Mutating a nanobody against a DUF2141 domain-containing protein

The target is a DUF2141 domain-containing protein from Alphaproteobacteria, and the sequence used may represent just one domain. Its site combines hydrophobic strand residues with a short helical stretch and several loops rich in acidic side chains. The binder is a nanobody of 115 residues. All structures and outcomes here are computed, and no affinity has been measured.

Target sequence: MTRSIFYSVLAALAFSAPALADGIALTVEGVRNANGKLLIIVFDDANAFDTLDMTKAVDYAEVPAKQGAVQHEFKALNKGPYAVLALHDENGDQNLNMEGEQLLEGIGASGVPTPEFDTDFAAASVMPGDVSISLYYDK

Starting nanobody: QVQLQESGGGLVQAGGSLRLSCAVSGITFRYRVFYWYRQAPGKQRELVAIITRGGKADYADSAKGRFTISRDNTKNTVYLQMDNLKPEDTAVYYCNARFVFSEYWGQGTQVTVSS

Folding the sequences together gives this model.
């Protein structure tokens, strides 16, 4: 009479999970200084992220820079997975600035803990919720 | 001073091979997506190949199976290996680098395929 145990196990696993995510609560850490802005770009498509096709970004924000950490919410992004790219645009040219200098501006992506990354969408993927990105500067 | 400098073009007989190089300086290399485009006389510039930051390649139908795009992050160089060349591959080939809103073009290298 082993079939009654089967129902008890299934009932214990059938939790109704609430929708806990109210979008992405982003923290960008390691911001070197308060110059310019952070550019934050969100993709939900692998080809768009891997080719950086801005016409396919699902969200975008420009947030004033401050030294240390900057926070931003994307309240409408409740589906996922997402890849989030953050750029510290110190001179306001909307570029990873290199005017005769190597990387002077910070870059980071979701899901990647290391300072240097050749990340793709799969590696950068996060679900809605609390997301942290650490900026990397090439000195 | 950003530079995308193409090289490796020239004259080659049909069925031959060439390897184009695009040497990059003055901008970060590893974060950019690179493209090869070509433009034949009297025609619009057309996409040939794409290579992502992570090294994933994609090709126009005219290039599939004959051309291979690659990148070397230690040499800051993008390559286009072109095999089994045809007279219709005759064009100026351009390297292009993109990151988010920024775009840079090389000066181009001529490829001429004789029959």
């Amino acid at each position: 009479m082993t079939r009654s145990i089967f129902y008890s196990v299934l009932a214990a696993l059938a939790f109704s999970a609430p929708a806990l995510a109210d979008g992405i609560a982003l923290t960008v850490e390691g911001v070197r200084n308060a110059n310019g802005k952070l550019l934050i770009i969100v993709f939900d498509d692998a080809n768009a992220f891997d080719t950086l096709d801005m016409t396919k970004a699902v969200d975008y924000a420009e947030v004033p820079a401050k030294q240390g950490a900057v926070q931003h919410e994307f309240k409408a992004l409740n589906k996922g997975p997402y890849a989030v790219l953050a750029l510290h645009d110190e001179n306001g040219d909307q570029n990873l600035n290199m005017e005769g200098e190597q990387l002077l501006e910070g870059i980071g992506a979701s899901g990647v803990p290391t300072p240097e990354f050749d990340t793709d969408f799969a590696a950068a993927s996060v679900m809605p919720g609390d997301v942290s990105i650490s900026l990397y500067y090439d000195k | 001073q950003v530079q995308l400098q193409e090289s490796g073009g020239g004259l080659v007989q049909a069925g031959g091979s060439l390897r184009l190089s695009c040497a990059v300086s003055g901008i970060t290399f590893r974060y950019r997506v690179f493209y090869w485009y070509r433009q034949a006389p009297g025609k619009q510039r057309e996409l040939v190949a794409i290579i992502t930051r992570g090294g994933k390649a994609d090709y126009a139908d005219s290039a599939k199976g004959r051309f291979t795009i690659s990148r070397d992050n230690t040499k800051n160089t993008v390559y286009l290996q072109m095999d089994n060349l045809k007279p219709e591959d005759t064009a100026v080939y351009y390297c292009n680098a993109r990151f988010v809103f920024s775009e840079y073009w090389g000066q181009g290298t001529q490829v001429t395929v004789s029959s």

Numbering runs sequentially along each chain and follows no antibody scheme. At the start, the nanobody's CDR1 reaches target Leu96, Leu103, Ile107 and Phe117 through Tyr31. Its CDR2 lies near target Asp50 and Thr119, while CDR3 covers target Leu52, Met54 and Leu87. Each design mutates the parent, meaning the best nanobody so far, and is compared with it.

Design 1. With Tyr31→Arg/Thr52→Pro/Gly54→Ser, predicted affinity falls. In CDR1, Arg31 forms a salt bridge with target Asp138 and a hydrogen bond to the backbone of target Glu105, but keeps only Ile107 from the tyrosine's hydrophobic patch. In CDR2, Pro52 still rests against target Asp50, and Ser54 hardly reaches the target. Binder Lys56 gains a salt bridge to target Asp120, while binder Arg53 loses its hydrogen bonds to the target backbone. The losses may outweigh the new charge pairs, but no single mutation can be blamed.

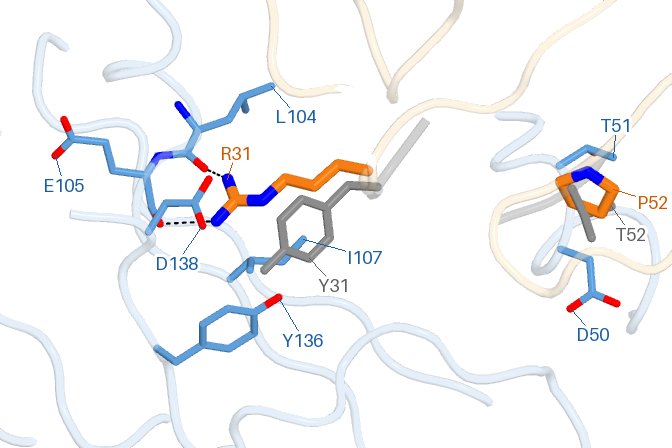
Tyr31→Arg and Thr52→Pro near target Asp50, Glu105, Ile107 and Asp138, with old side chains gray, new ones orange and target residues blue. In every panel, a dashed line is a polar contact in that particular model; some don't hold up in repeat predictions, and the text doesn't count them.

Design 2. Val100→Pro, in CDR3, is predicted to bind better. The valine touches target Met54, whereas the proline also reaches Ile41 and Leu52. The pose shifts, letting binder Tyr35 hydrogen-bond to the backbone of target Thr51 and binder Phe101 meet target Leu39, although some earlier contacts are lost. Proline is nonpolar and restricts the backbone, so it may hold the loop in a shape suited to this hydrophobic surface. This design becomes the parent.

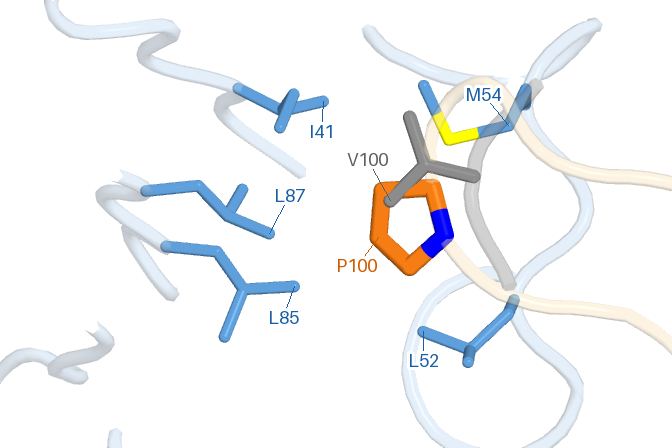
Val100→Pro beside target Ile41, Leu52 and Met54.

Design 3. Thr28→Asn leaves predicted binding unchanged. The CDR1 threonine only grazes target Glu101, and the asparagine makes a hydrogen bond to that residue's backbone. Such a bond may gain little over the bonds both groups could make with water. The parent keeps Thr28.

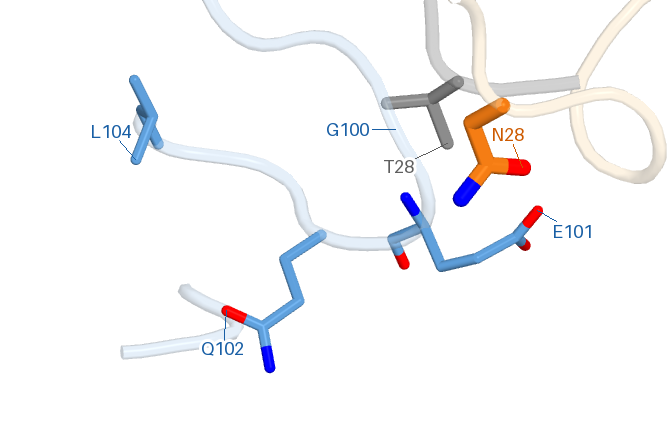
Thr28→Asn with target Gly100, Glu101 and Gln102.

Design 4. Computed binding holds level with Ser102→Gln. This CDR3 serine has no consistent partner, while the longer glutamine lies against target Leu104. Binder Arg53 also gains contacts with target Phe49 and Asp118. These additions bring no clear predicted benefit, and the mutation is set aside.

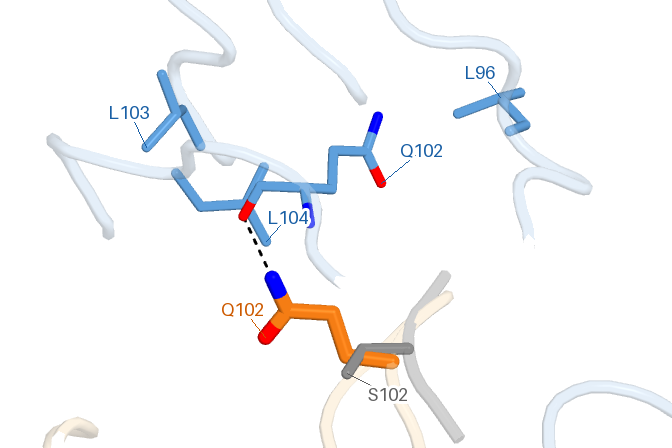
Ser102→Gln near target Leu103 and Leu104.

Design 5. Predicted binding is reduced by Phe99→Leu. The CDR3 phenylalanine sits against target Leu87, but the leucine only brushes Leu87 and Leu52. Both side chains are hydrophobic, so the position probably needs the reach and broad face of the ring. Phe99 stays.

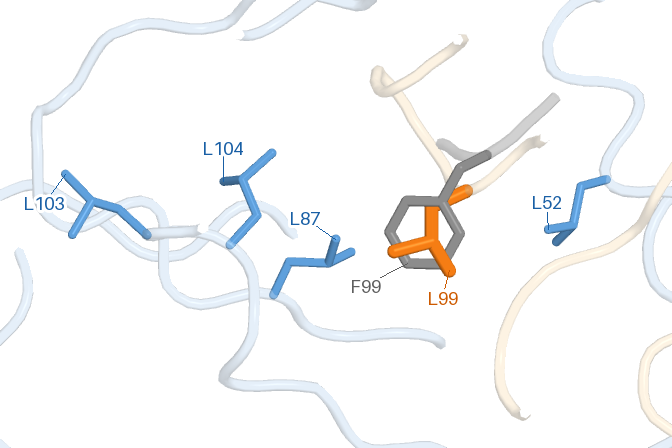
Phe99→Leu beside target Leu52 and Leu87.

Design 6. Tyr104→Phe is predicted to bind about as well as the parent. At the end of CDR3, the tyrosine makes marginal contact with target Asn97, and the phenylalanine is similarly distant from Asn95. The hydroxyl appears dispensable in this pose, and the parent is retained.

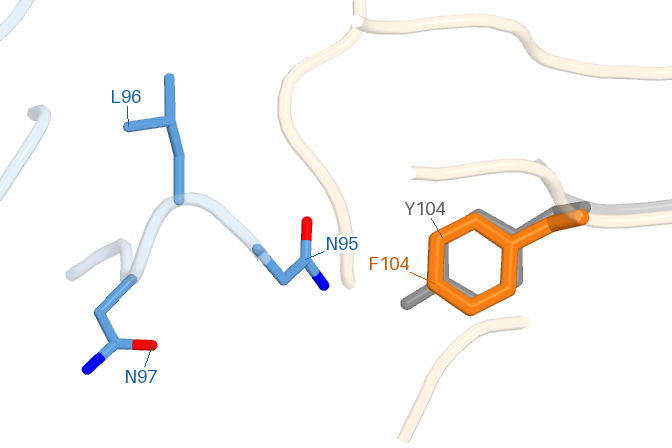
Tyr104→Phe near target Asn95 and Asn97.

Design 7. With Arg53→Lys, predicted affinity stays about the same. The CDR2 arginine leans on target Leu52, whereas the lysine leans on Phe117 and donates a hydrogen bond to the backbone of Thr119. One long, positive side chain seems able to stand in for the other. The mutation is not adopted here.

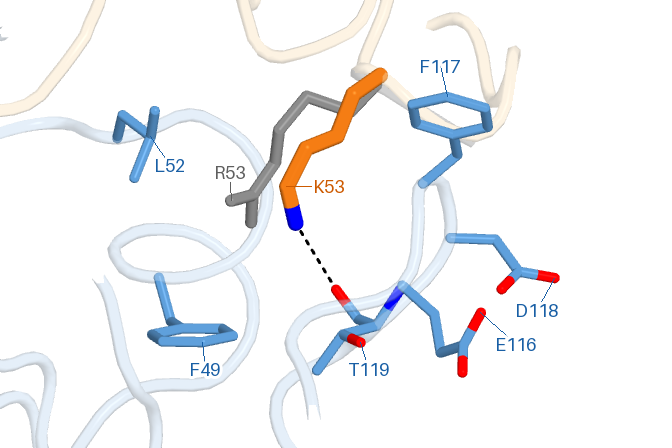
Arg53→Lys among target Leu52, Phe117 and Thr119.

Design 8. Computed binding goes down sharply with Tyr31→Phe/Phe99→Asp/Pro100→Ser. In the parent, these positions touch target Phe117, Leu87 and the Ile41, Leu52 and Met54 cluster, respectively. The variant cannot be placed reliably, so its contacts are unknown. Putting a charge and a hydroxyl where CDR3 meets hydrophobic residues is a plausible cause, though the mutations are not separated.

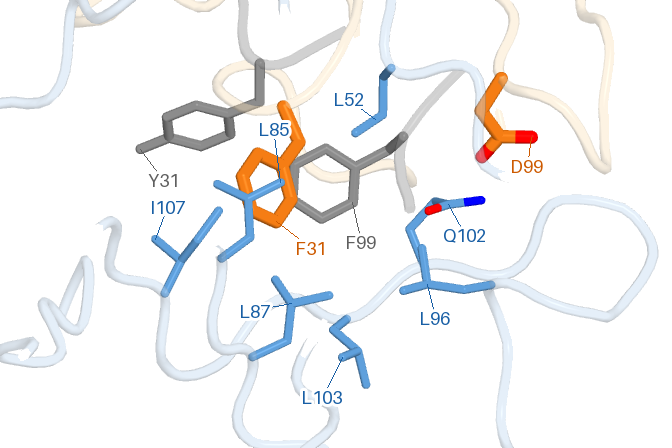
Tyr31→Phe and Phe99→Asp with target Leu52, Leu87, Leu96 and Ile107.

Design 9. Phe101→Arg is predicted to bind worse. The CDR3 ring contacts target Leu39, Ile41, Met54 and Tyr60. Arginine keeps only Tyr60 of these, adding a hydrogen bond to it and a salt bridge to target Glu62. The polar interactions apparently fail to repay the lost hydrophobic burial, and Phe101 remains.

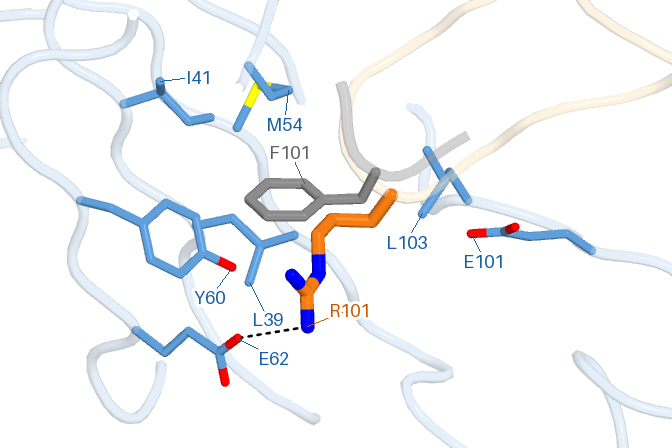
Phe101→Arg with target Leu39, Ile41, Met54, Tyr60 and Glu62.

Design 10. Predicted affinity falls steeply with Val33→Pro. The CDR1 valine fits against target Thr51 and Leu52, and the proline variant yields no dependable model of the complex. Proline removes a backbone NH and limits backbone angles, which may distort the end of this loop. Its benefit at position 100 evidently does not transfer here.

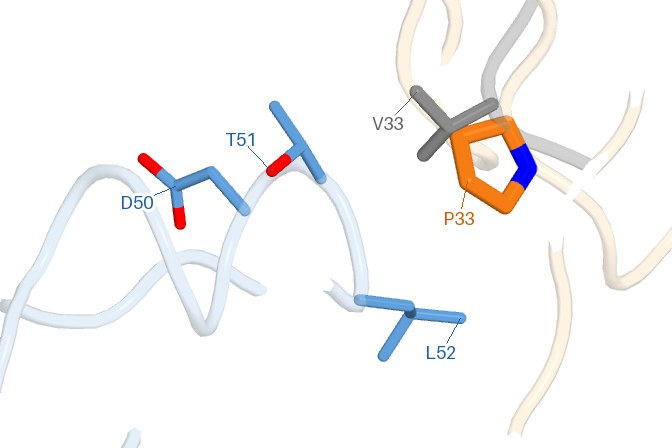
Val33→Pro beside target Asp50, Thr51 and Leu52.

Design 11. For Tyr31→Phe alone, predicted binding is reduced. The tyrosine touches target Phe117, while the phenylalanine also touches Leu103, Ile107 and Tyr136. The contacts do not explain this outcome, a reminder that broader packing need not raise predicted affinity. The parent is kept.

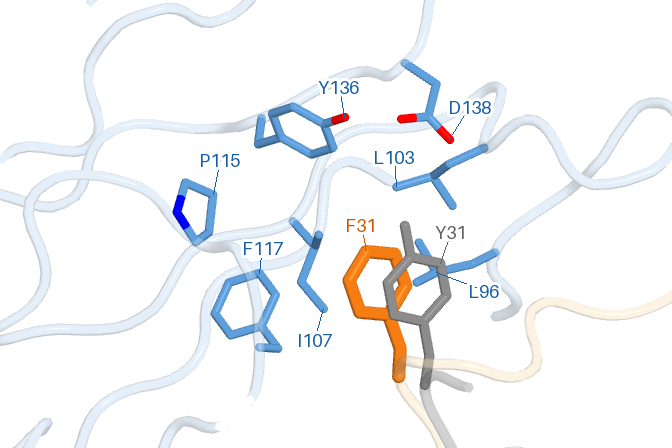
Tyr31→Phe among target Leu103, Ile107, Phe117 and Tyr136.

Design 12. Phe99→Tyr/Pro100→Glu/Ser102→Val is predicted to bind far worse. The parent's Phe99 and Pro100 cover hydrophobic target residues, including Leu87 and Leu52, while its Ser102 is largely free. No trustworthy placement emerges for the variant. Burying a glutamate at position 100 would be costly, but the other mutations may also contribute.

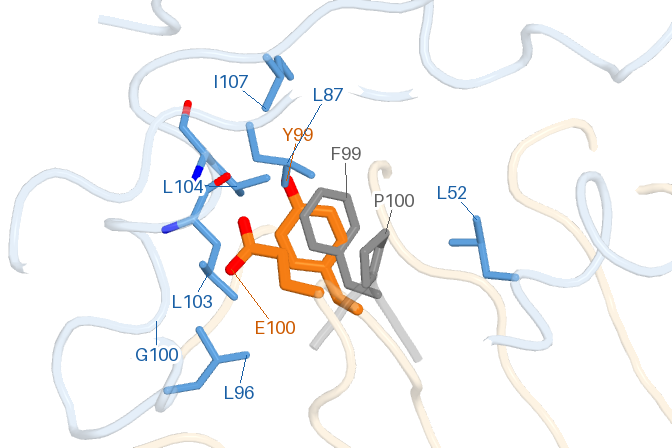
Pro100→Glu and Phe99→Tyr, with the variant laid onto the parent's pose near target Leu52, Leu87 and Leu96.

Design 13. With Tyr31→Arg/Arg53→Lys/Gly54→Lys, predicted affinity rises. Arg31 gives up the tyrosine's contact with target Phe117 for a salt bridge to Glu101 and a hydrogen bond to the backbone of Glu116. Lys53 trades target Leu52 for a salt bridge to Asp118 and a bond to the backbone of Thr119. Lys54 finds no lasting partner. The pose shifts, and binder Pro100 and Phe101 leave target Met54, with Pro100 now meeting target Phe117. Added positive charge plausibly suits the acidic loops. However, Arg31 also appears in design 1, and Lys53 alone is neutral in design 7, so the credit belongs to the combination. It becomes the parent.

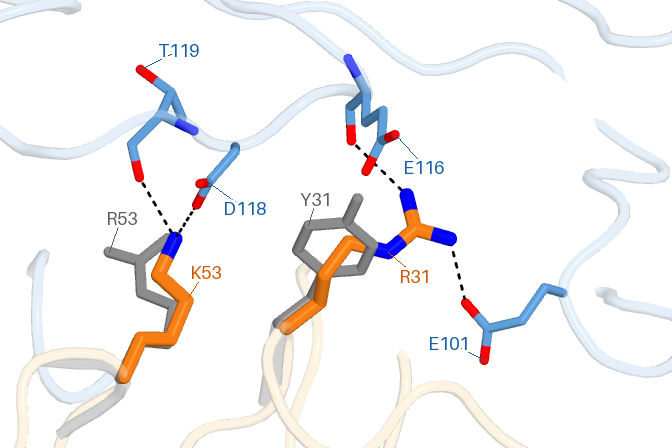
Tyr31→Arg and Arg53→Lys, with the old binder laid onto the new pose beside target Glu101, Glu116, Asp118 and Thr119.

Design 14. Computed binding goes up with Ser102→Asn. The serine merely skims target Leu96 and Met98, whereas asparagine settles against both and hydrogen-bonds to the backbone of Leu96. Binder Phe99 also gains contact with target Met98. The amide seems well placed to secure CDR3 against this loop. Glutamine is neutral in design 4, but both its length and the pose differ. Asn102 is carried forward.

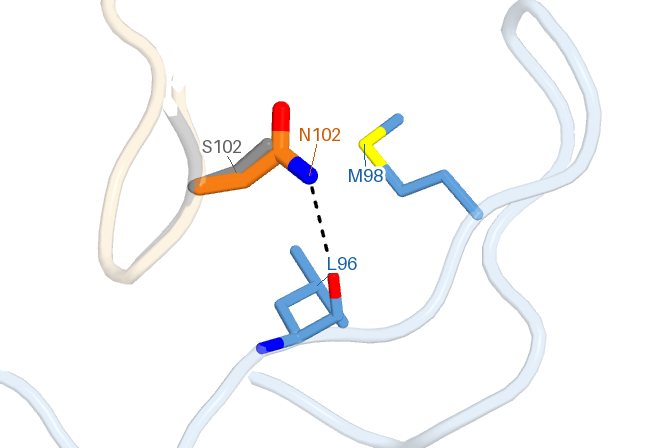
Ser102→Asn against target Leu96 and Met98.

Design 15. Predicted binding is unchanged by Arg30→Gly. Removing this CDR1 side chain eliminates a salt bridge with target Glu116, and binder Arg31 loses its packing against the same residue. The bridge may be too exposed to water to contribute much. The parent keeps Arg30.

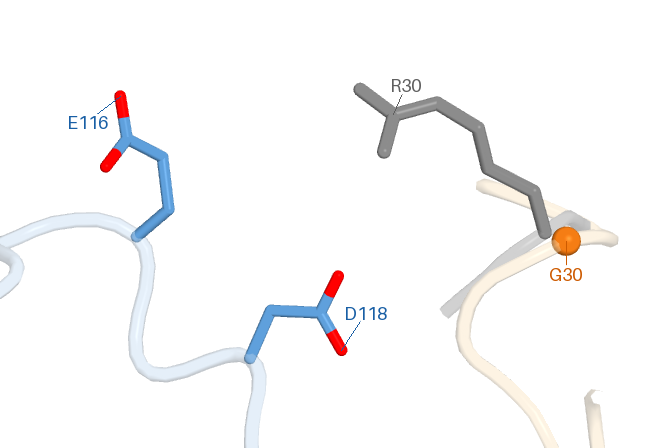
Arg30→Gly near target Glu116 and Asp118.

Design 16. Predicted affinity falls with Phe101→Glu. In the current pose, the phenylalanine nestles among target Ile41, Leu85, Ala86, Leu87 and Leu96, and its backbone hydrogen-bonds to that of Leu96. Glutamate retains only Ile41 and Leu87. Elsewhere, the binder loses salt bridges to target Glu101 and Asp118 and gains one to Asp138. Together with design 9, this suggests that position 101 prefers a hydrophobic ring to either charge.

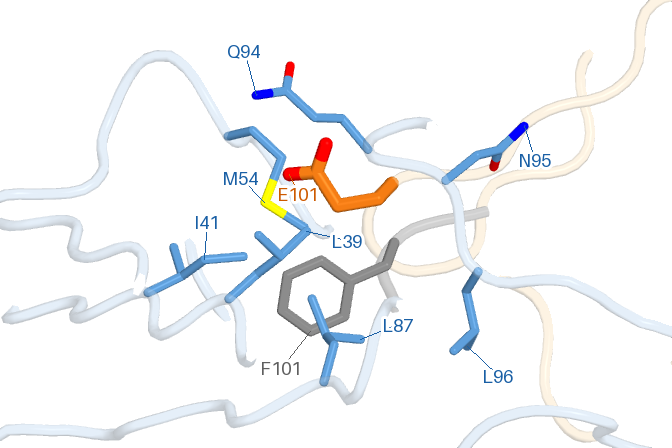
Phe101→Glu among target Ile41, Leu87 and Leu96.

Design 17. Tyr104→Asn makes no clear difference to computed binding. The tyrosine lies at the fringe of target Met98 and Gly100, and the shorter asparagine has no regular contact. Binder Arg31 again loses its packing against target Glu116. As in design 6, position 104 appears peripheral, and the parent stands.

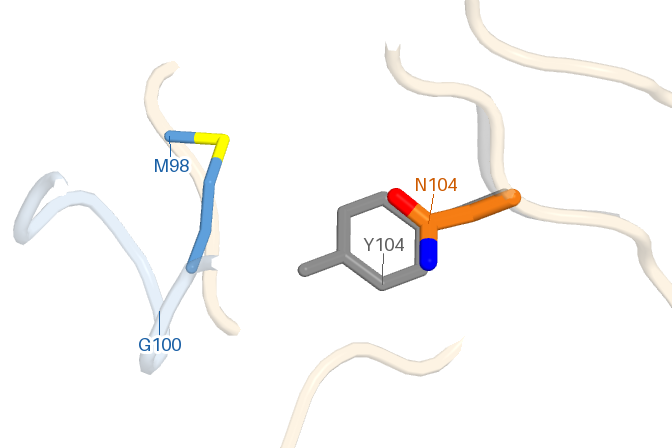
Tyr104→Asn near target Met98 and Gly100.

Design 18. Predicted binding is greatly reduced by Pro100→Arg. The proline sits against target Leu52 and Phe117, and no credible complex is obtained with arginine. A long, charged side chain probably fits poorly here, and the loop also loses proline's constraint. This agrees with designs 8 and 12, but here the position is tested alone.

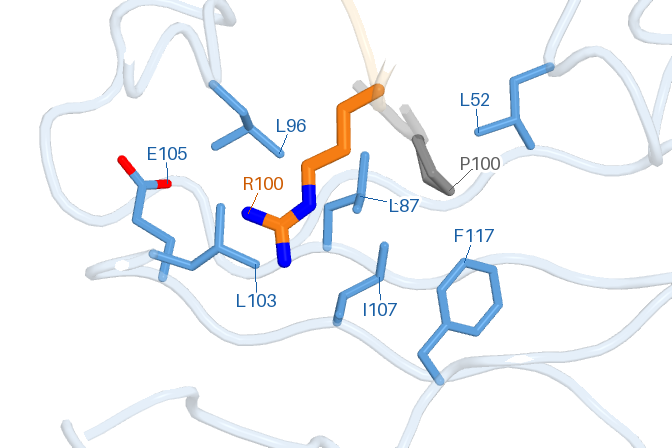
Pro100→Arg with target Leu52, Leu87 and Phe117.

The best nanobody overall is design 14, which carries Tyr31→Arg/Arg53→Lys/Gly54→Lys/Val100→Pro/Ser102→Asn. It is predicted to bind far better than the starting nanobody, and its interface is modelled with confidence.

Final nanobody: QVQLQESGGGLVQAGGSLRLSCAVSGITFRRRVFYWYRQAPGKQRELVAIITKKGKADYADSAKGRFTISRDNTKNTVYLQMDNLKPEDTAVYYCNARFPFNEYWGQGTQVTVSS

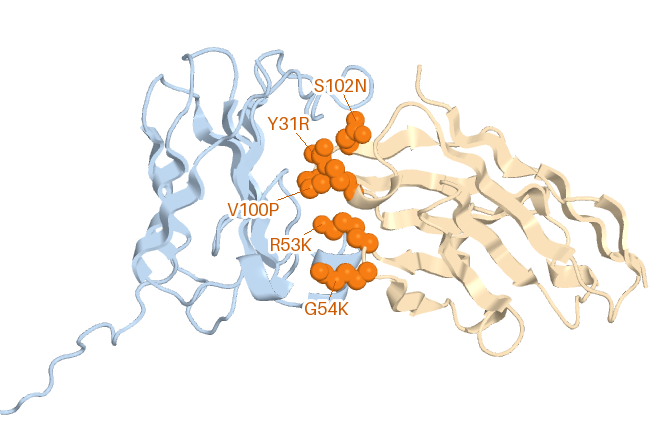
The final complex, with the target pale blue, the binder pale orange and side chains that differ from the start shown as orange spheres.

The predictions favor a hydrophobic CDR3 center. Binder Phe99 supplies a large ring against target Leu96, Met98, Ile107 and Phe117. Binder Pro100 provides a compact, rigid contact with target Leu52 and Phe117, and binder Phe101 fills the surface around target Ile41, Leu85 and Leu87. Beside them, the short amide of binder Asn102 bonds to the backbone of target Leu96, while binder Val33 gives a small nonpolar contact with target Thr51 and Leu52.

Around this center, the predictions favor positive side chains facing the acidic loops, with binder Arg31 at target Glu101 and Lys53 at target Asp118, although these are supported only as a set with Lys54. Binder positions 28, 30 and 104 tolerate the substitutions tried. The changes to avoid, by these predictions, are charges at binder positions 99 to 101, a smaller side chain at 99, proline at 33 and phenylalanine at 31.